User: The target is a gamma-butyrobetaine hydroxylase-like N-terminal domain-containing protein from Hyphomicrobiales.

Target sequence: MGLQPQSTVDGPLFDANDAPEEIVVARGGRDFRMSWTDGSKAETGAEQLRLRCRCAWCTRARADGEFPNAFEDVAIVAIEPFGAHAAHIRFSDGHDRGIFPWTYLRGIATGAAEAAVRPRG

Starting nanobody, numbered sequentially: QVQLVESGGGLVQAGGSLRLSCAASGRIPSNLFIGWFRQAPGKERDIVAAILWSTGRKYYADSVKGRFTISRDNAKNTVYLQMNSLKPEDTAVYYCNANKAILNTDGSGGSWGQGTQVTVSS

Structure prediction before any mutation:
């Protein structure tokens, strides 16, 4: 039934230090830039987030070899706090199960997070 | 529900500044974003900026980043939009909005003020 559970959400609200202090949204929700209090910045696109969604449905699709390798023209249509450390992100393709810890979003934007398709050929 | 009253609009020359205010009445939930959308004649309503009431974290549209600053005054239950370096393309009705999400591409949902006109002449 889904992803390995993230830590409980009993910490601070959406104001935890791992959340960005500022977000800039561009191109109708296709581009997403973040800034943190330590001066660091990162940017990514909606498709990159969609490709790296780790919800139970996406995890199962990858395990079954059925996960798409592209999401043409996908945009972020809503961003909502999810506990102290994550964002609930809804996408224009109707996918609304995306819970993205801020540290994971930062990793996607900096290239540290694994892509949706693993590099084994 | 939260009621919102905007003020501070007006006529200003390009390069000038204005400060919009949005006074909120009622109880403001901690997870609520209060912010601004704008609608120019013949155009769709666009997000401008929003601030998370509980923390003061800020969200901006790319087109205003660096020129507009959103802020809050907890004691007055008021959100401000400081608009500097105004351009004719900033001409619009500016609406205050309160919502649980910071991005809603059609501008629907939440509570809305009645709007305040900003006109930037060249």

Model: All structures and outcomes here are computed predictions, not experimental measurements.

User: With the starting nanobody as the reference, what does the first trial, K58→I/K100→V, do?

Model: K58 pairs its backbone with target E21 and I23, while K100 grazes target E80 and P81. The swaps are predicted to destabilize the complex greatly. No reliable pose emerges to explain why, though losing positive charge near glutamates may contribute.

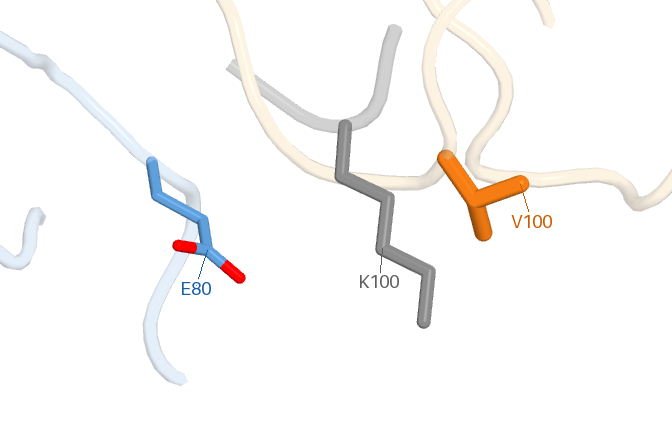
K100→V near target E80, overlaid on the earlier pose, with the old side chain gray, the new orange and target residues blue. Dashes in these pictures mark polar contacts in a single prediction; some don't hold up in repeat predictions, and the text doesn't count them.

User: What about R57→V/K58→T?

Model: R57 lies against target A19, P20 and E21, hydrogen-bonding to the backbone of the first two, beside K58's backbone pairing. The prediction is a less stable complex. T58 keeps that pairing, but V57 touches only target P20, so the shorter reach at 57 may be the cost.

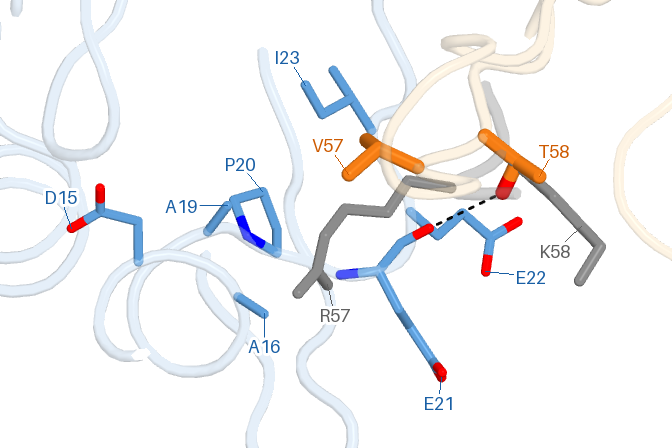
R57→V/K58→T beside target A19, P20, E21 and I23.

User: And T55→N/K58→F?

Model: T55 has no lasting contact, and K58 bonds to the target strand at E21 and I23. Strong destabilization is predicted. Without a dependable pose the cause is unclear, though every trial replacing K58 has fared poorly.

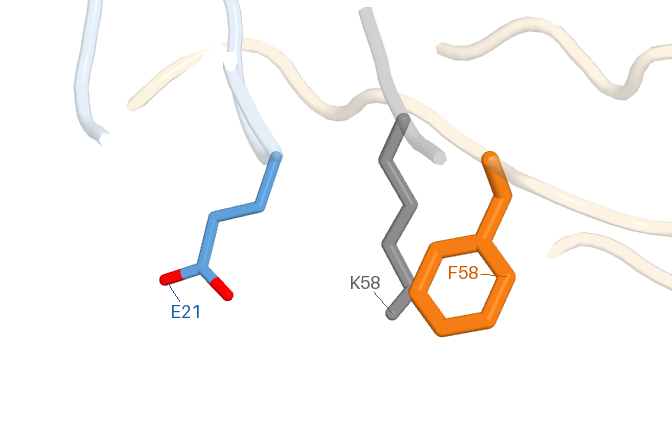
K58→F next to target E21.

User: How does R57→M/L103→I fare?

Model: R57 covers target A19 through E21, and L103 rests on target V25 and V77. This pair is predicted to stabilize the complex and becomes the reference. M57 reaches target P20, I23 and W102, whereas I103 makes only glancing contact. Binder N104 gains a hydrogen bond to target I76's backbone, though binder Y60 and D62 lose theirs to V25. Flexible, nonpolar methionine plausibly suits its hydrophobic patch, but neither swap is tested alone.

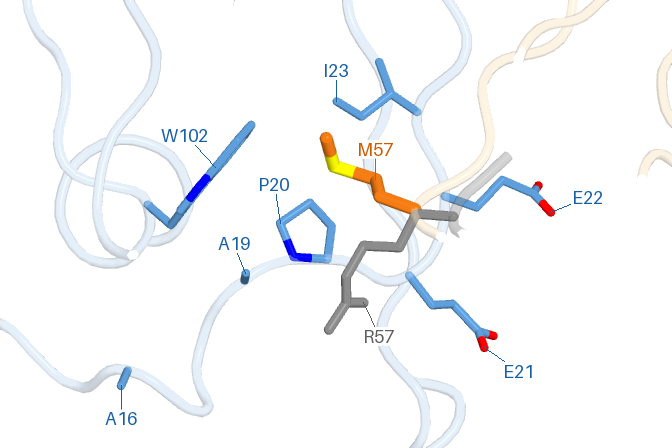
R57→M among target P20, I23 and W102.

User: What follows from M57→V/N104→L?

Model: M57 occupies that patch, while N104 contacts target I76 and V77. Predicted stability is about unchanged, so the reference stays. V57 retains only target I23, but L104 meets target V25, I76 and V77, pairing backbones with V77. A gain may offset a loss.

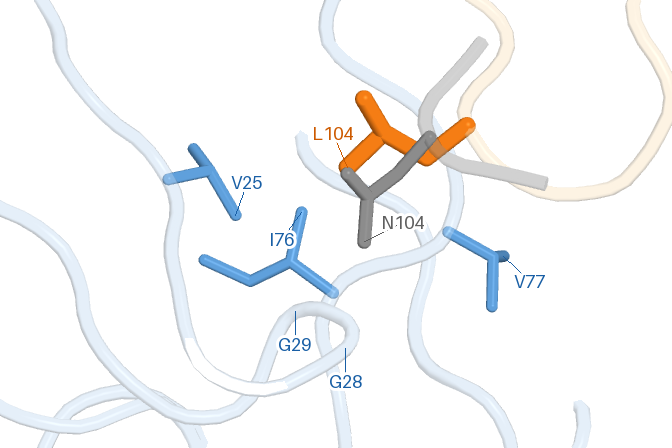
N104→L near target V25, I76 and V77.

User: What does N31→W/Y59→K do?

Model: N31 skims target P81, and Y59 lies on target I23 and V25. These swaps are predicted to destabilize the complex severely, leaving no trustworthy pose. A charge against nonpolar residues could be responsible, as could tryptophan's bulk.

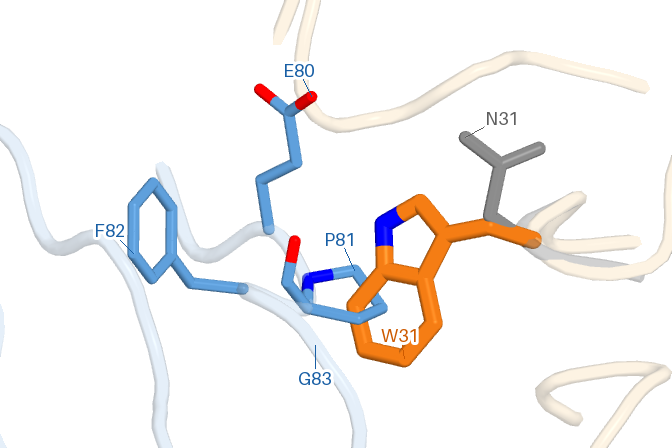
N31→W overlaid on the earlier pose, near target E80, P81 and F82.

User: And F33→Y/T105→V?

Model: F33 sits against target P81, and T105 brushes target V77. The complex is predicted to be about as stable as before, and neither swap is kept. Both new residues repeat the old contacts, suggesting that these similar shapes are tolerated.

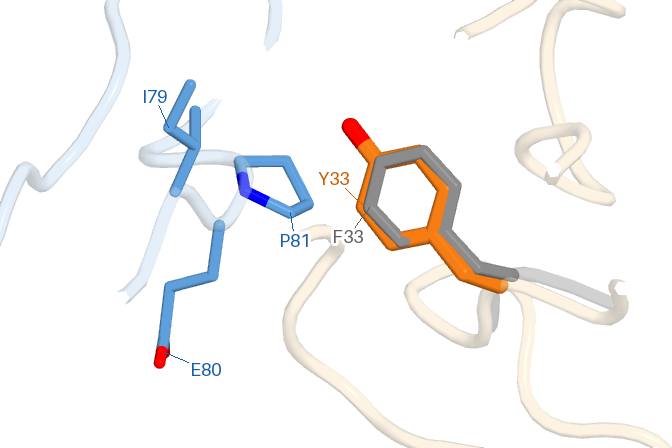
F33→Y beside target I79, E80 and P81.

User: What happens with L52→N/M57→K?

Model: L52 leans on target P81, and M57 on target P20, I23 and W102. A large destabilization is predicted. N52 has no stable contact, and K57 leaves the hydrophobic patch for target A19 and E21. Backbone bonds to target V25 return, but apparently cannot repay the lost nonpolar packing.

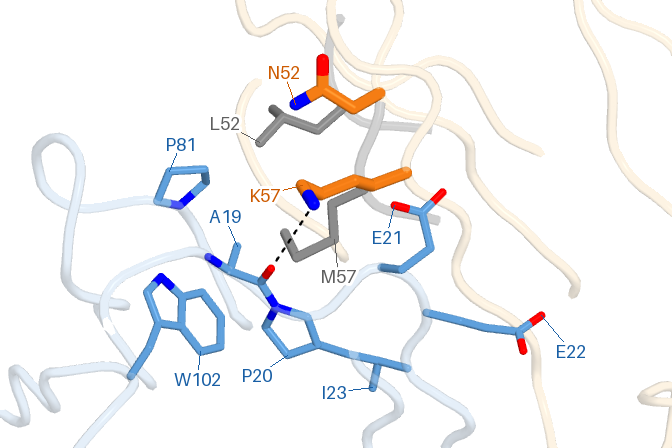
L52→N/M57→K with target A19, E21, P81 and W102.

User: How about F33→W/A101→L?

Model: F33 contacts target P81, and A101 target E80. Enlarging both is predicted to destabilize the complex sharply. Each keeps its partner, while binder N104 loses its bond to target I76. Crowding is possible, but the contacts do not explain so large an effect.

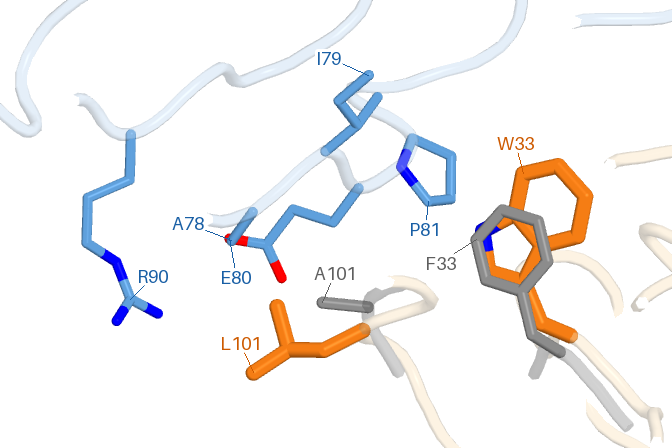
F33→W/A101→L around target E80 and P81.

User: What comes of G56→Y/Y59→D?

Model: G56 just reaches target E21, while Y59 covers target I23 and V25. The modelled complex is heavily destabilized, and its pose is uncertain. Aspartate probably suits this nonpolar spot poorly, though replacing glycine could also strain the binder's loop.

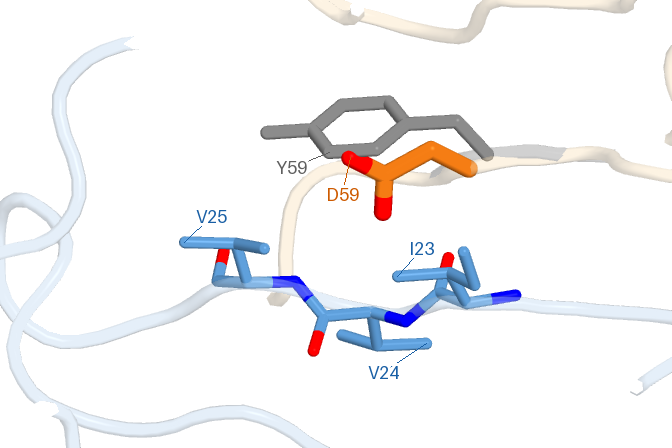
Y59→D overlaid on the earlier pose, by target I23, V24 and V25.

User: And L52→Q/I103→Y?

Model: L52 rests on target P81, and I103 lightly touches target V77, A78 and R90. Together the swaps are predicted to stabilize the complex greatly, making this the reference. The pose shifts, and Y103 spreads across target V25 and I76 through I79, pairing backbones with I79. Q52 only grazes target P81, so the broad aromatic ring seems the likelier contributor, although its effect is not isolated.

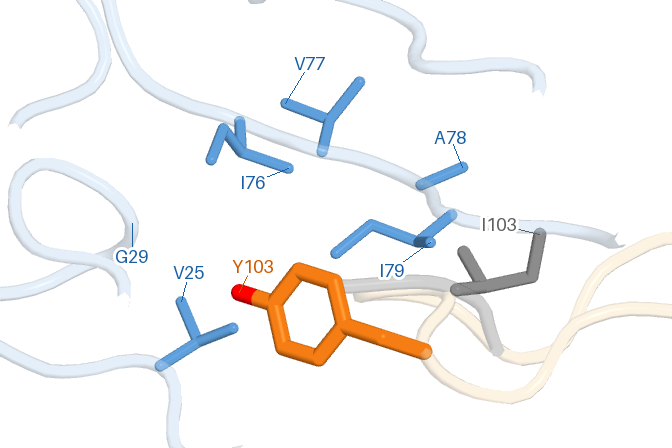
I103→Y among target V25, I76, V77 and I79, with the old binder overlaid on the new pose.

User: What does S54→G/I102→L change?

Model: S54 has no regular partner, while I102 touches target I23 and I79 and bonds to the latter's backbone. Essentially no change in stability is predicted, and the reference holds. L102 preserves those contacts and adds target P81, so either aliphatic shape seems acceptable.

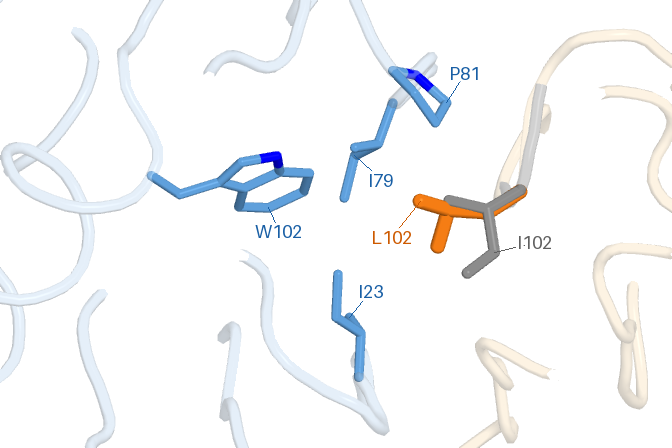
I102→L amid target I23, I79, P81 and W102.

User: What about I102→L/N104→L?

Model: I102 again starts on target I23 and I79, and N104 now skims target V77, A78 and R90. This trial leaves predicted stability roughly level and is not carried forward. In a shifted pose, L104 meets target V25 and I76 and bonds to V77, while L102 keeps only its backbone bond. Binder Y103 loses those same V25 and I76 contacts, so the neighbors may compete for one surface.

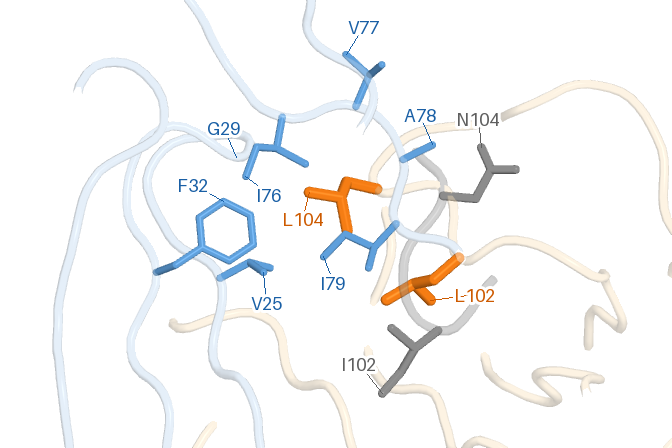
I102→L/N104→L near target V25, I76, V77 and I79.

User: How does P29→H/Y59→I turn out?

Model: P29 makes no consistent contact, and Y59 spans target I23, V24 and V25. The pair is predicted to stabilize the complex and becomes the reference. H29 is likewise unengaged and I59 touches only target I23, but binder Y60 and D62 regain backbone bonds to target V25, and binder M57 recovers target I23. A smaller hydrophobic residue at 59 may let the strands settle together, though H29 could contribute indirectly.

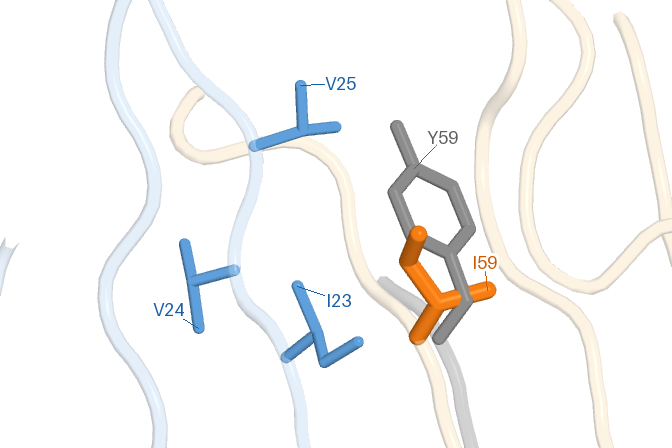
Y59→I alongside target I23, V24 and V25.

User: And Y103→R/T105→W?

Model: Y103 now nestles among target V25, G29, F32, I76, V77 and I79, while T105 touches and pairs backbones with target V77. Destabilization of the complex is predicted, so the reference stands. R103 sits near target R90, W105 has no lasting contact, and binder I102 loses packing. Charge repulsion and the vacated hydrophobic surface probably both matter.

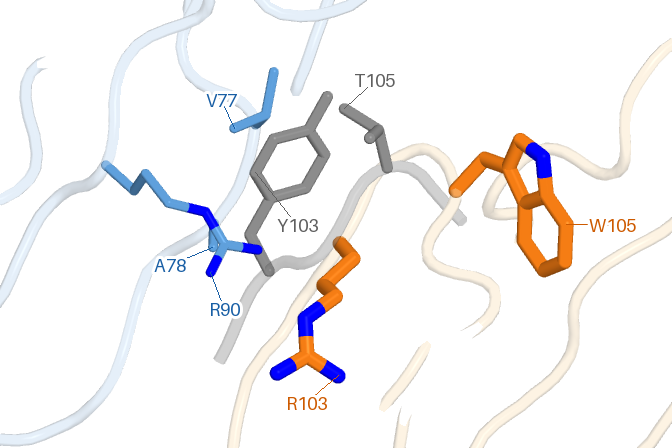
Y103→R/T105→W near target V77, A78 and R90, with the old binder overlaid on the new pose.

User: Which design is best overall?

Model: It carries P29→H/L52→Q/R57→M/Y59→I/L103→Y, which together are predicted to stabilize the complex greatly relative to the start, with a confidently modelled interface.

Final sequence: QVQLVESGGGLVQAGGSLRLSCAASGRIHSNLFIGWFRQAPGKERDIVAAIQWSTGMKIYADSVKGRFTISRDNAKNTVYLQMNSLKPEDTAVYYCNANKAIYNTDGSGGSWGQGTQVTVSS

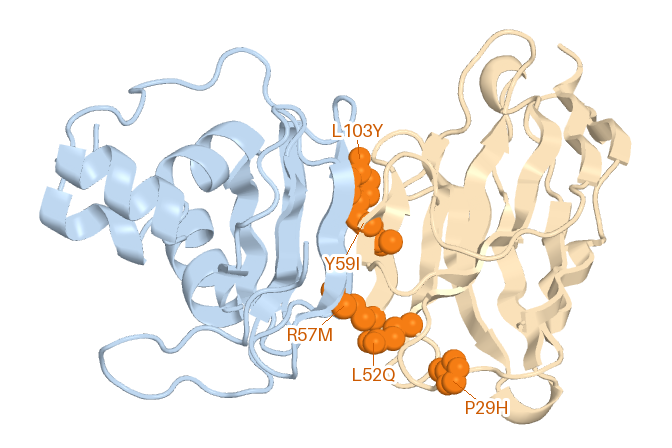
The final complex, with the target pale blue, the binder pale orange and side chains that differ from the start as orange spheres.

User: What does this target want from a binder?

Model: The predictions favor backbone pairing along two target strands, supported by nonpolar packing. Binder K58, Y60 and D62 pair with target E21, I23 and V25, while binder D62 and K65 form salt bridges with target R33 and E22. Alongside them, the models prefer a long nonpolar side chain at binder 57 and a compact hydrophobic one at 59.

On the other strand, binder I102, Y103 and T105 pair with target I79 and V77. Position 102 accepts isoleucine or leucine, and 103 appears best served by an aromatic ring.

Since all swaps come in pairs, the cautions are inferences. The predictions favor keeping binder K58, avoiding charge at 57, 59 and 103, and not enlarging 33 and 101 together.